The target was a DUF3168 domain-containing protein from Sphingomonas.

Target sequence: MIEAKLTSLLRTVCPSVFPVNAPQGVKAPFVIYSRVSTTRLRDFDGPTGNAMPTFRVDVYALDFDLARSLASSIRKKLDGYSDDTLDDCQLVNEQDLSDLTNNVALTRINLEFKVSHKE

Starting nanobody, numbered sequentially along the chain: QVQLQESGGGLVQAGGSLRLSCAASGRTSSITMMGWFRKAPGKEREFVAAIVLESGLTYYADSVKGRFAFSRDNAKNTVYLQMNSLKPEDTAVYYCVARLSARAYTESPESYKYWGQGTQVTVSS

Backbone model:
Amino acid sequence: MIEAKLTSLLRTVCPSVFPVNAPQGVKAPFVIYSRVSTTRLRDFDGPTGNAMPTFRVDVYALDFDLARSLASSIRKKLDGYSDDTLDDCQLVNEQDLSDLTNNVALTRINLEFKVSHKE
Amino acid sequence: QVQLQESGGGLVQAGGSLRLSCAASGRTSSITMMGWFRKAPGKEREFVAAIVLESGLTYYADSVKGRFAFSRDNAKNTVYLQMNSLKPEDTAVYYCVARLSARAYTESPESYKYWGQGTQVTVSS
């Protein structure tokens, strides 16, 4: 549920959004997300419904200026975001990297978001 | 619903230019991309260009790259396609298209939910 929400938000910035790994043959630019961790609160009567997953979001592009522009758009879209299903989304880290994908050098920018929501 | 209104088509000599416009109206808040397809007689609908409204990311078919340029007016929910160095092969009905974020993206017509009525572009020799 929260992953579907994240996918939908990311697709407003870049339509090629995939979990965990890019499918073979996907062309840049694209976005990969994965869950890093999740904290859930419980009490004696069962789950409280609160969860705080941390997501890694990686932007890949052939051009550094494009990668930076897309990362900026993702940051503006997600940092501080809230709605009926998502209480808060907080940028907690951002890092410029490079990578080889399918023998093509790509600019990679990593963003990490801590998400708060009630399940 | 969303309505798309194209304008700017017409007749032009080879090597000339045209600028197409498309204005979106109605419930536009969920639209994430707008673009253009074209249909020539005897051919299937062909992807031409698209823009992601939030980020400005653009896509072009190889056949038009370097000759066509996308732009937008975010305040008016309007996109433009500047078509330069036109060739007789560019003769087609051009359709404005729009899509939502809910589906995985492809450059096929099925990725786009809303379609305009089309505007004719004719490029003479």

All structures and effects on binding described here were computed rather than measured.

## Mutant 1: E54D

E54D left predicted binding essentially unchanged. In the binder's CDR2, Glu54 had rested against target Thr12, whereas the shorter Asp54 formed a salt bridge with target Lys77 instead. The exchange of contacts appeared to be roughly even, and the starting design remained the running best.

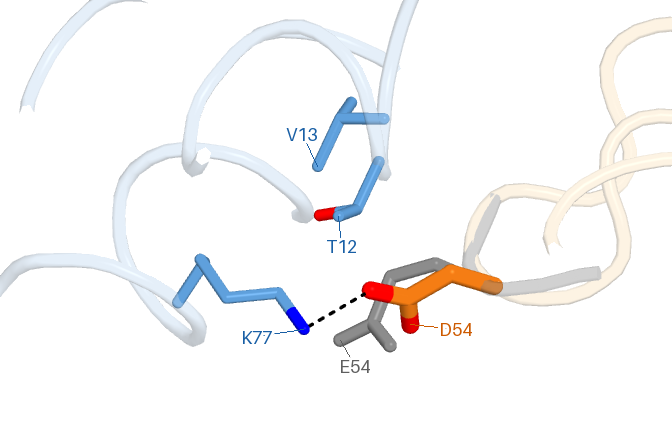
E54D near target Thr12, Val13 and Lys77, with the old side chain in gray, the new one in orange and target residues in blue. Here and below, any dashes link polar atoms that lie close in one sampled model; the text goes by what most predictions agree on, which may be fewer bonds.

## Mutant 2: Y59W

With Y59W, the nanobody underperformed the running best by a wide margin in silico. Tyr59 in CDR2 had lain against Pro15 in a target loop, a favorable pairing of aromatic and proline rings. The mutant could not be placed reliably on the target, perhaps because the larger indole did not fit. The edit was dropped.

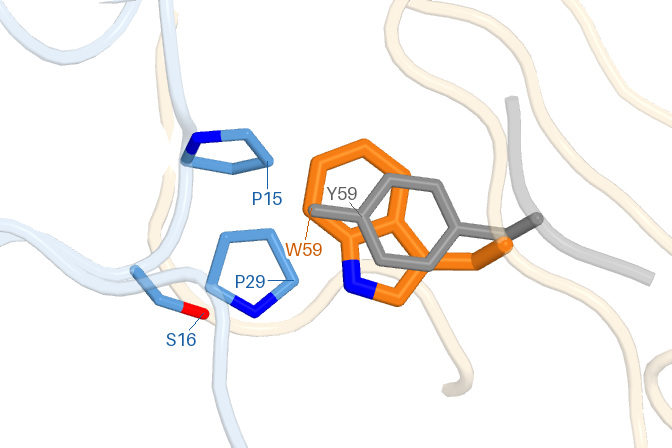
Y59W with target Pro15, Ser16 and Pro29.

## Mutant 3: A102V and T106V

Together, A102V and T106V produced a predicted gain. In CDR3, Ala102 had only grazed target Arg11, while Val102 settled against both Ser8 and Arg11 on the target helix. Binder Thr106 had made no consistent contact, but Val106 reached target Pro15, which binder Tyr105 no longer touched.

Added nonpolar contact plausibly explained the gain, although neither valine was tested alone. Both were carried forward in the new running best.

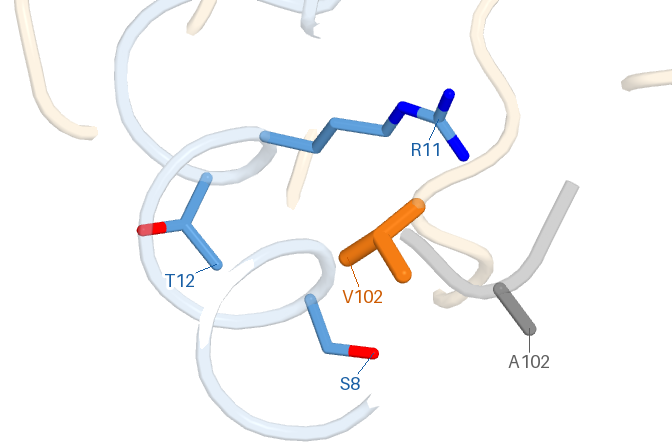
A102V with target Ser8, Arg11 and Thr12.

## Mutant 4: Y59H

Predicted binding fell sharply with Y59H. The contact between binder Tyr59 and target Pro15 gave way to a complex too uncertain to interpret. Histidine is smaller and more polar than tyrosine and may have covered the proline poorly. Tyr59 was retained.

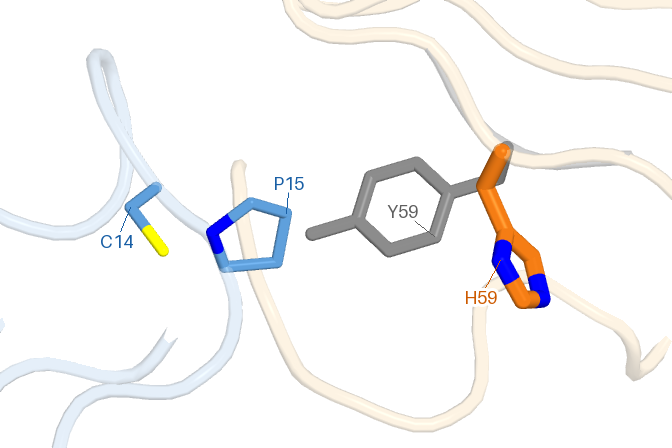
Y59H overlaid on the earlier design's pose, with target Cys14 and Pro15.

## Mutant 5: Y59W

Y59W, this time in the design carrying Val102 and Val106, gave a large predicted loss. Tyr59 had still been lying against target Pro15, and tryptophan again left the binding arrangement unresolved. The CDR3 edits had not made the larger ring tolerable, and the running best stood.

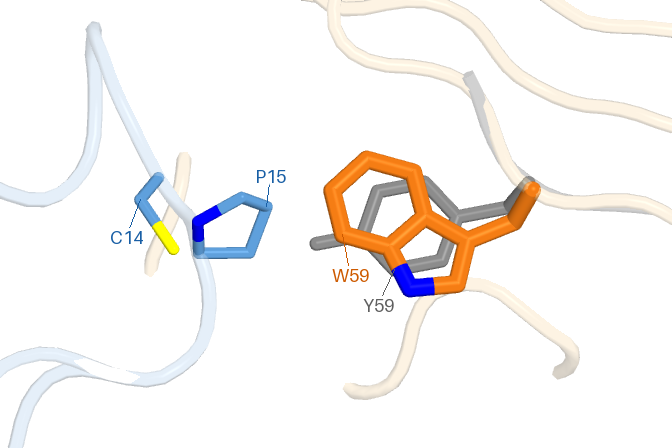
Y59W overlaid on the earlier design's pose, with target Cys14 and Pro15.

## Mutant 6: R103S

The R103S edit was expected to enhance affinity. Arginine and serine at this CDR3 position both made only glancing contact with target Arg11 and Pro15, so the contacts did not explain the difference. Removing a long, positively charged side chain near Arg11 may have eased repulsion. This mutant became the running best.

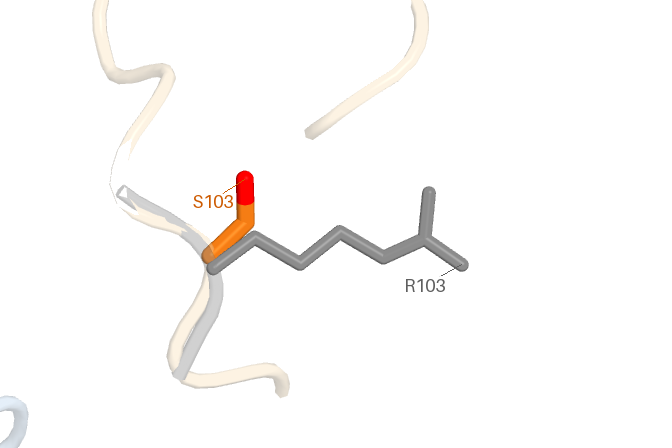
R103S, with no target residue close enough to be drawn.

## Mutant 7: L53M, A104I and P109E

The combination of L53M, A104I and P109E outperformed the running best in silico. Ala104 in CDR3 had merely brushed target Arg11 and Pro15, whereas Ile104 made firm contact with Arg11, whose hydrocarbon stem can support a nonpolar neighbor. Binder positions 53 in CDR2 and 109 in CDR3 had no sustained target contact before or after.

Ile104 offered the most visible explanation, but indirect effects of the other edits could not be excluded. All three entered the running best.

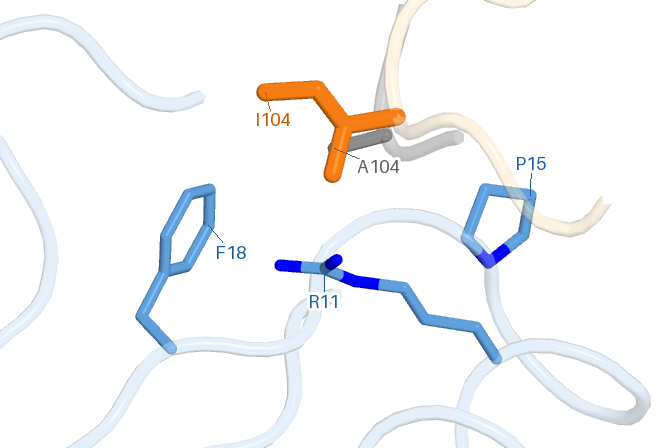
A104I with target Arg11, Pro15 and Phe18.

## Mutant 8: E54Y and L57K

Pairing E54Y with L57K was expected to reduce affinity greatly. By this stage, binder Glu54 lay against target Thr12 and Val13 and formed a salt bridge with Lys77. Binder Leu57 sat in a hydrophobic patch made by target Cys14, Pro29, Leu66 and Leu70.

No dependable complex emerged for the mutant. Removing the acid or placing a charge in that patch could each have been costly, and neither edit was kept.

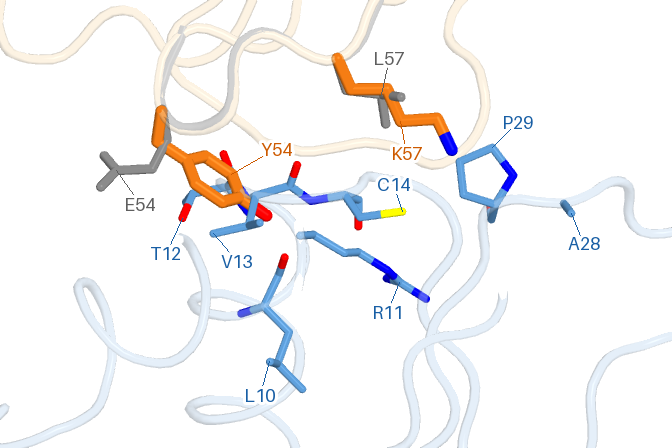
E54Y and L57K overlaid on the earlier design's pose, with target residues including Thr12, Val13, Cys14 and Pro29.

## Mutant 9: T32W, V52Y and I104T

A large predicted loss followed T32W, V52Y and I104T. Thr32 in CDR1 had skimmed target Thr12, Val52 in CDR2 had fitted against target Val13 and Pro15, and Ile104 had leaned on target Arg11.

The mutant's position on the target was uncertain. The aromatic replacements may have crowded the interface, while threonine offered less nonpolar surface than isoleucine. Their effects could not be separated, and all three were discarded.

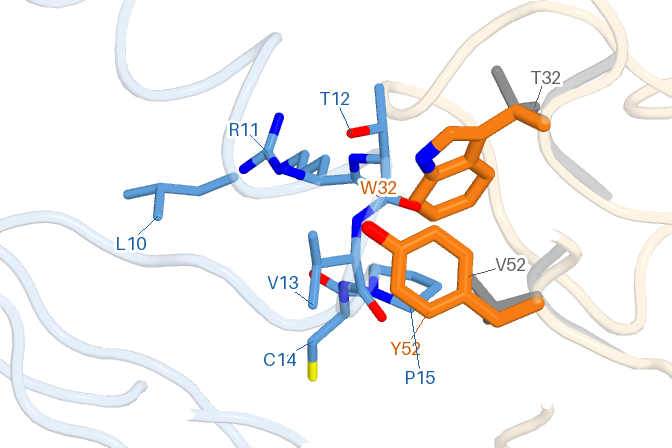
V52Y and T32W overlaid on the earlier design's pose, with target residues including Thr12, Val13 and Pro15.

## Mutant 10: M33K and L57F

The mutant carrying M33K and L57F fell far short of the running best in silico. Met33 in CDR1 had contacted target Pro15, and binder Leu57 had occupied the patch around target Leu66 and Leu70.

The new contacts could not be established. Lysine may have brought an unpaired charge beside the proline, or the rigid phenyl ring may have fitted the patch badly despite being hydrophobic. Both original residues stayed.

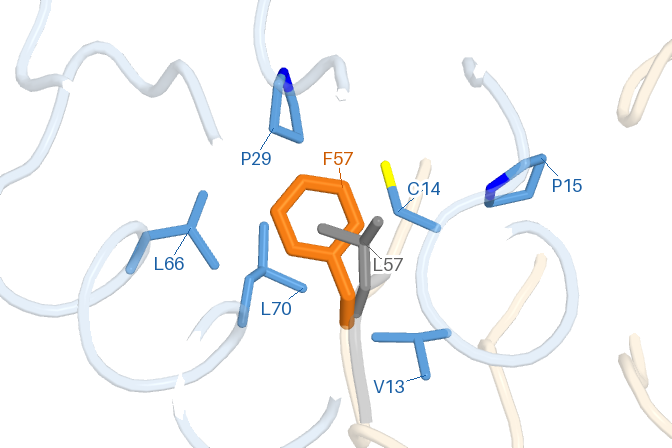
L57F overlaid on the earlier design's pose, with target Val13, Cys14, Pro15, Pro29, Leu66 and Leu70.

## Mutant 11: Y59R

Y59R markedly reduced predicted binding. Replacing the binder's ring at target Pro15 with a flexible, charged side chain yielded no trustworthy complex. Alongside the tryptophan and histidine results, this suggested a need for tyrosine's particular shape and chemistry. The edit was not adopted.

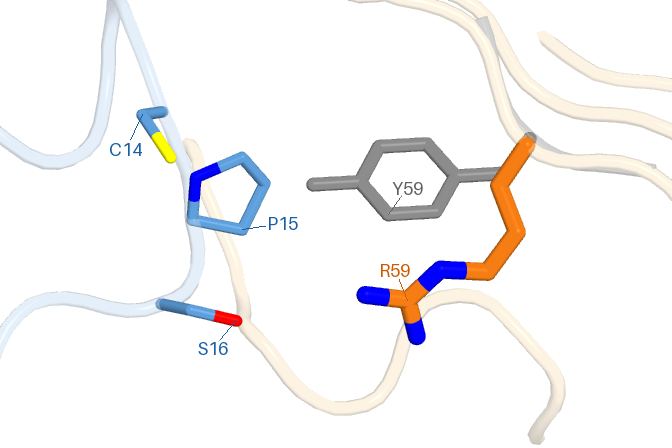
Y59R overlaid on the earlier design's pose, with target Cys14, Pro15 and Ser16.

## Mutant 12: V102L

V102L performed about as well as the running best in silico. Binder Leu102 preserved valine's contacts with target Ser8 and Arg11 and extended to Thr12. Elsewhere, binder Ile104 picked up target Phe18, while binder Glu54 lost touch with target Val13. The site apparently had room for leucine without a net benefit, so Val102 remained.

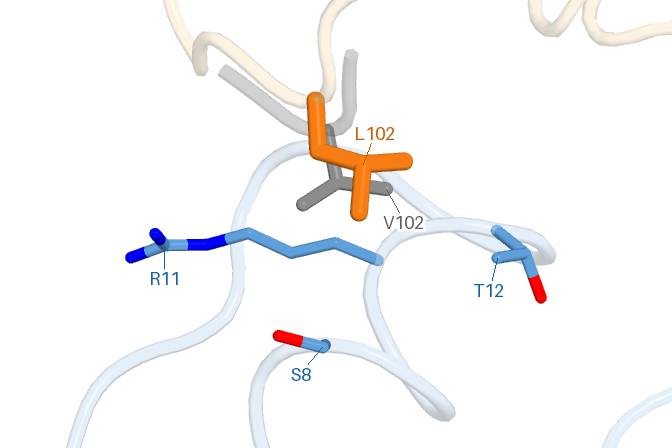
V102L with target Ser8, Arg11 and Thr12.

## Mutant 13: Y59V and S103A

Combining Y59V and S103A brought a steep predicted loss. Binder Tyr59 had rested on target Pro15, which binder Ser103 only brushed, and the mutant gave no credible arrangement on the target. Earlier results made loss of the tyrosine ring the likelier cause, although S103A was never tested alone. Neither edit was carried forward.

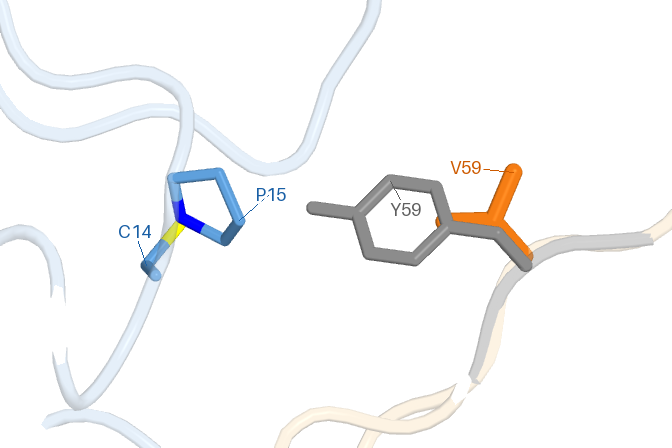
Y59V overlaid on the earlier design's pose, with target Cys14 and Pro15.

## Mutant 14: S103R

Restoring arginine through S103R reduced predicted binding. Both side chains made only marginal contact with target Pro15, and binder Ile104 even gained contact with target Phe18, so the contacts did not account for the loss. The result agreed with mutant 6 in favoring serine over arginine, possibly through charge or loop shape. Ser103 was kept.

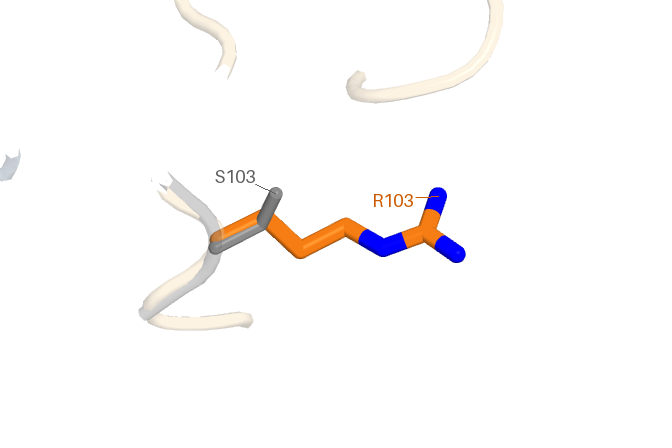
S103R, with no target residue close enough to be drawn.

## Mutant 15: S55N and Y59F

With S55N and Y59F, predicted binding was greatly reduced. In CDR2, Asn55 preserved serine's hydrogen bond to the backbone of target Val13 but lost its close packing against that residue. Binder Phe59 still met target Pro15. Nearby, binder Glu54 lost contact with target Val13, and binder Leu57 with target Leu70.

CDR2 thus appeared less snugly seated, whether from the larger asparagine, the missing tyrosine hydroxyl or both. The running best was unchanged.

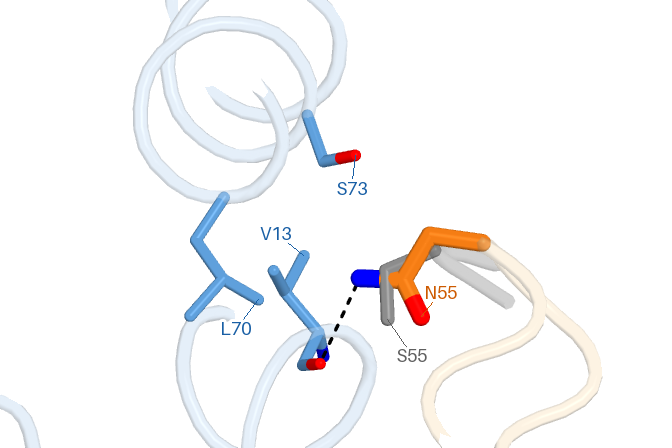
S55N with target Val13, Leu70 and Ser73.

## The overall best design

Mutant 7 was the overall best, carrying L53M, A102V, R103S, A104I, T106V and P109E. It far outperformed the starting nanobody in silico, and its interface was predicted with confidence.

Final sequence: QVQLQESGGGLVQAGGSLRLSCAASGRTSSITMMGWFRKAPGKEREFVAAIVMESGLTYYADSVKGRFAFSRDNAKNTVYLQMNSLKPEDTAVYYCVARLSVSIYVESEESYKYWGQGTQVTVSS

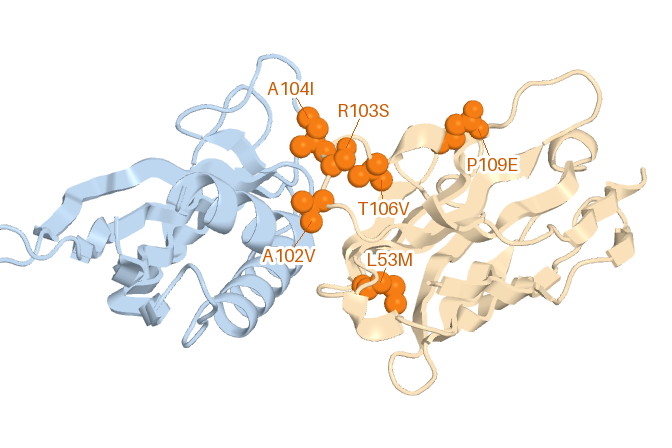
The whole final complex, with the target in pale blue, the binder in pale orange and side chains that differ from the start as orange spheres.

## What the predictions favored

The predictions favored uncharged, largely nonpolar cover for target Pro15, supplied by binder Met33, Val52, Tyr59 and Val106. Tyrosine was preferred at position 59: tryptophan, histidine and arginine each caused large predicted losses, as did valine and phenylalanine when accompanied by another edit.

The rest of the CDR2 interface combined Leu57 in the target's hydrophobic patch, a small hydrogen-bonding Ser55 at the target Val13 backbone, and an acid at position 54 near target Lys77. In CDR3, the favored designs placed branched aliphatic side chains against the target helix, with valine or leucine at 102 and isoleucine at 104, and had serine rather than arginine at 103.

The changes to avoid appeared to be positive charge at binder positions 33 and 57, new aromatic bulk at 32, 52, 54 and 57, asparagine at 55 and threonine at 104, though these were tested only in combinations. Overall, the predictions favored preserving the CDR2 contacts while adding modest nonpolar contact through CDR3.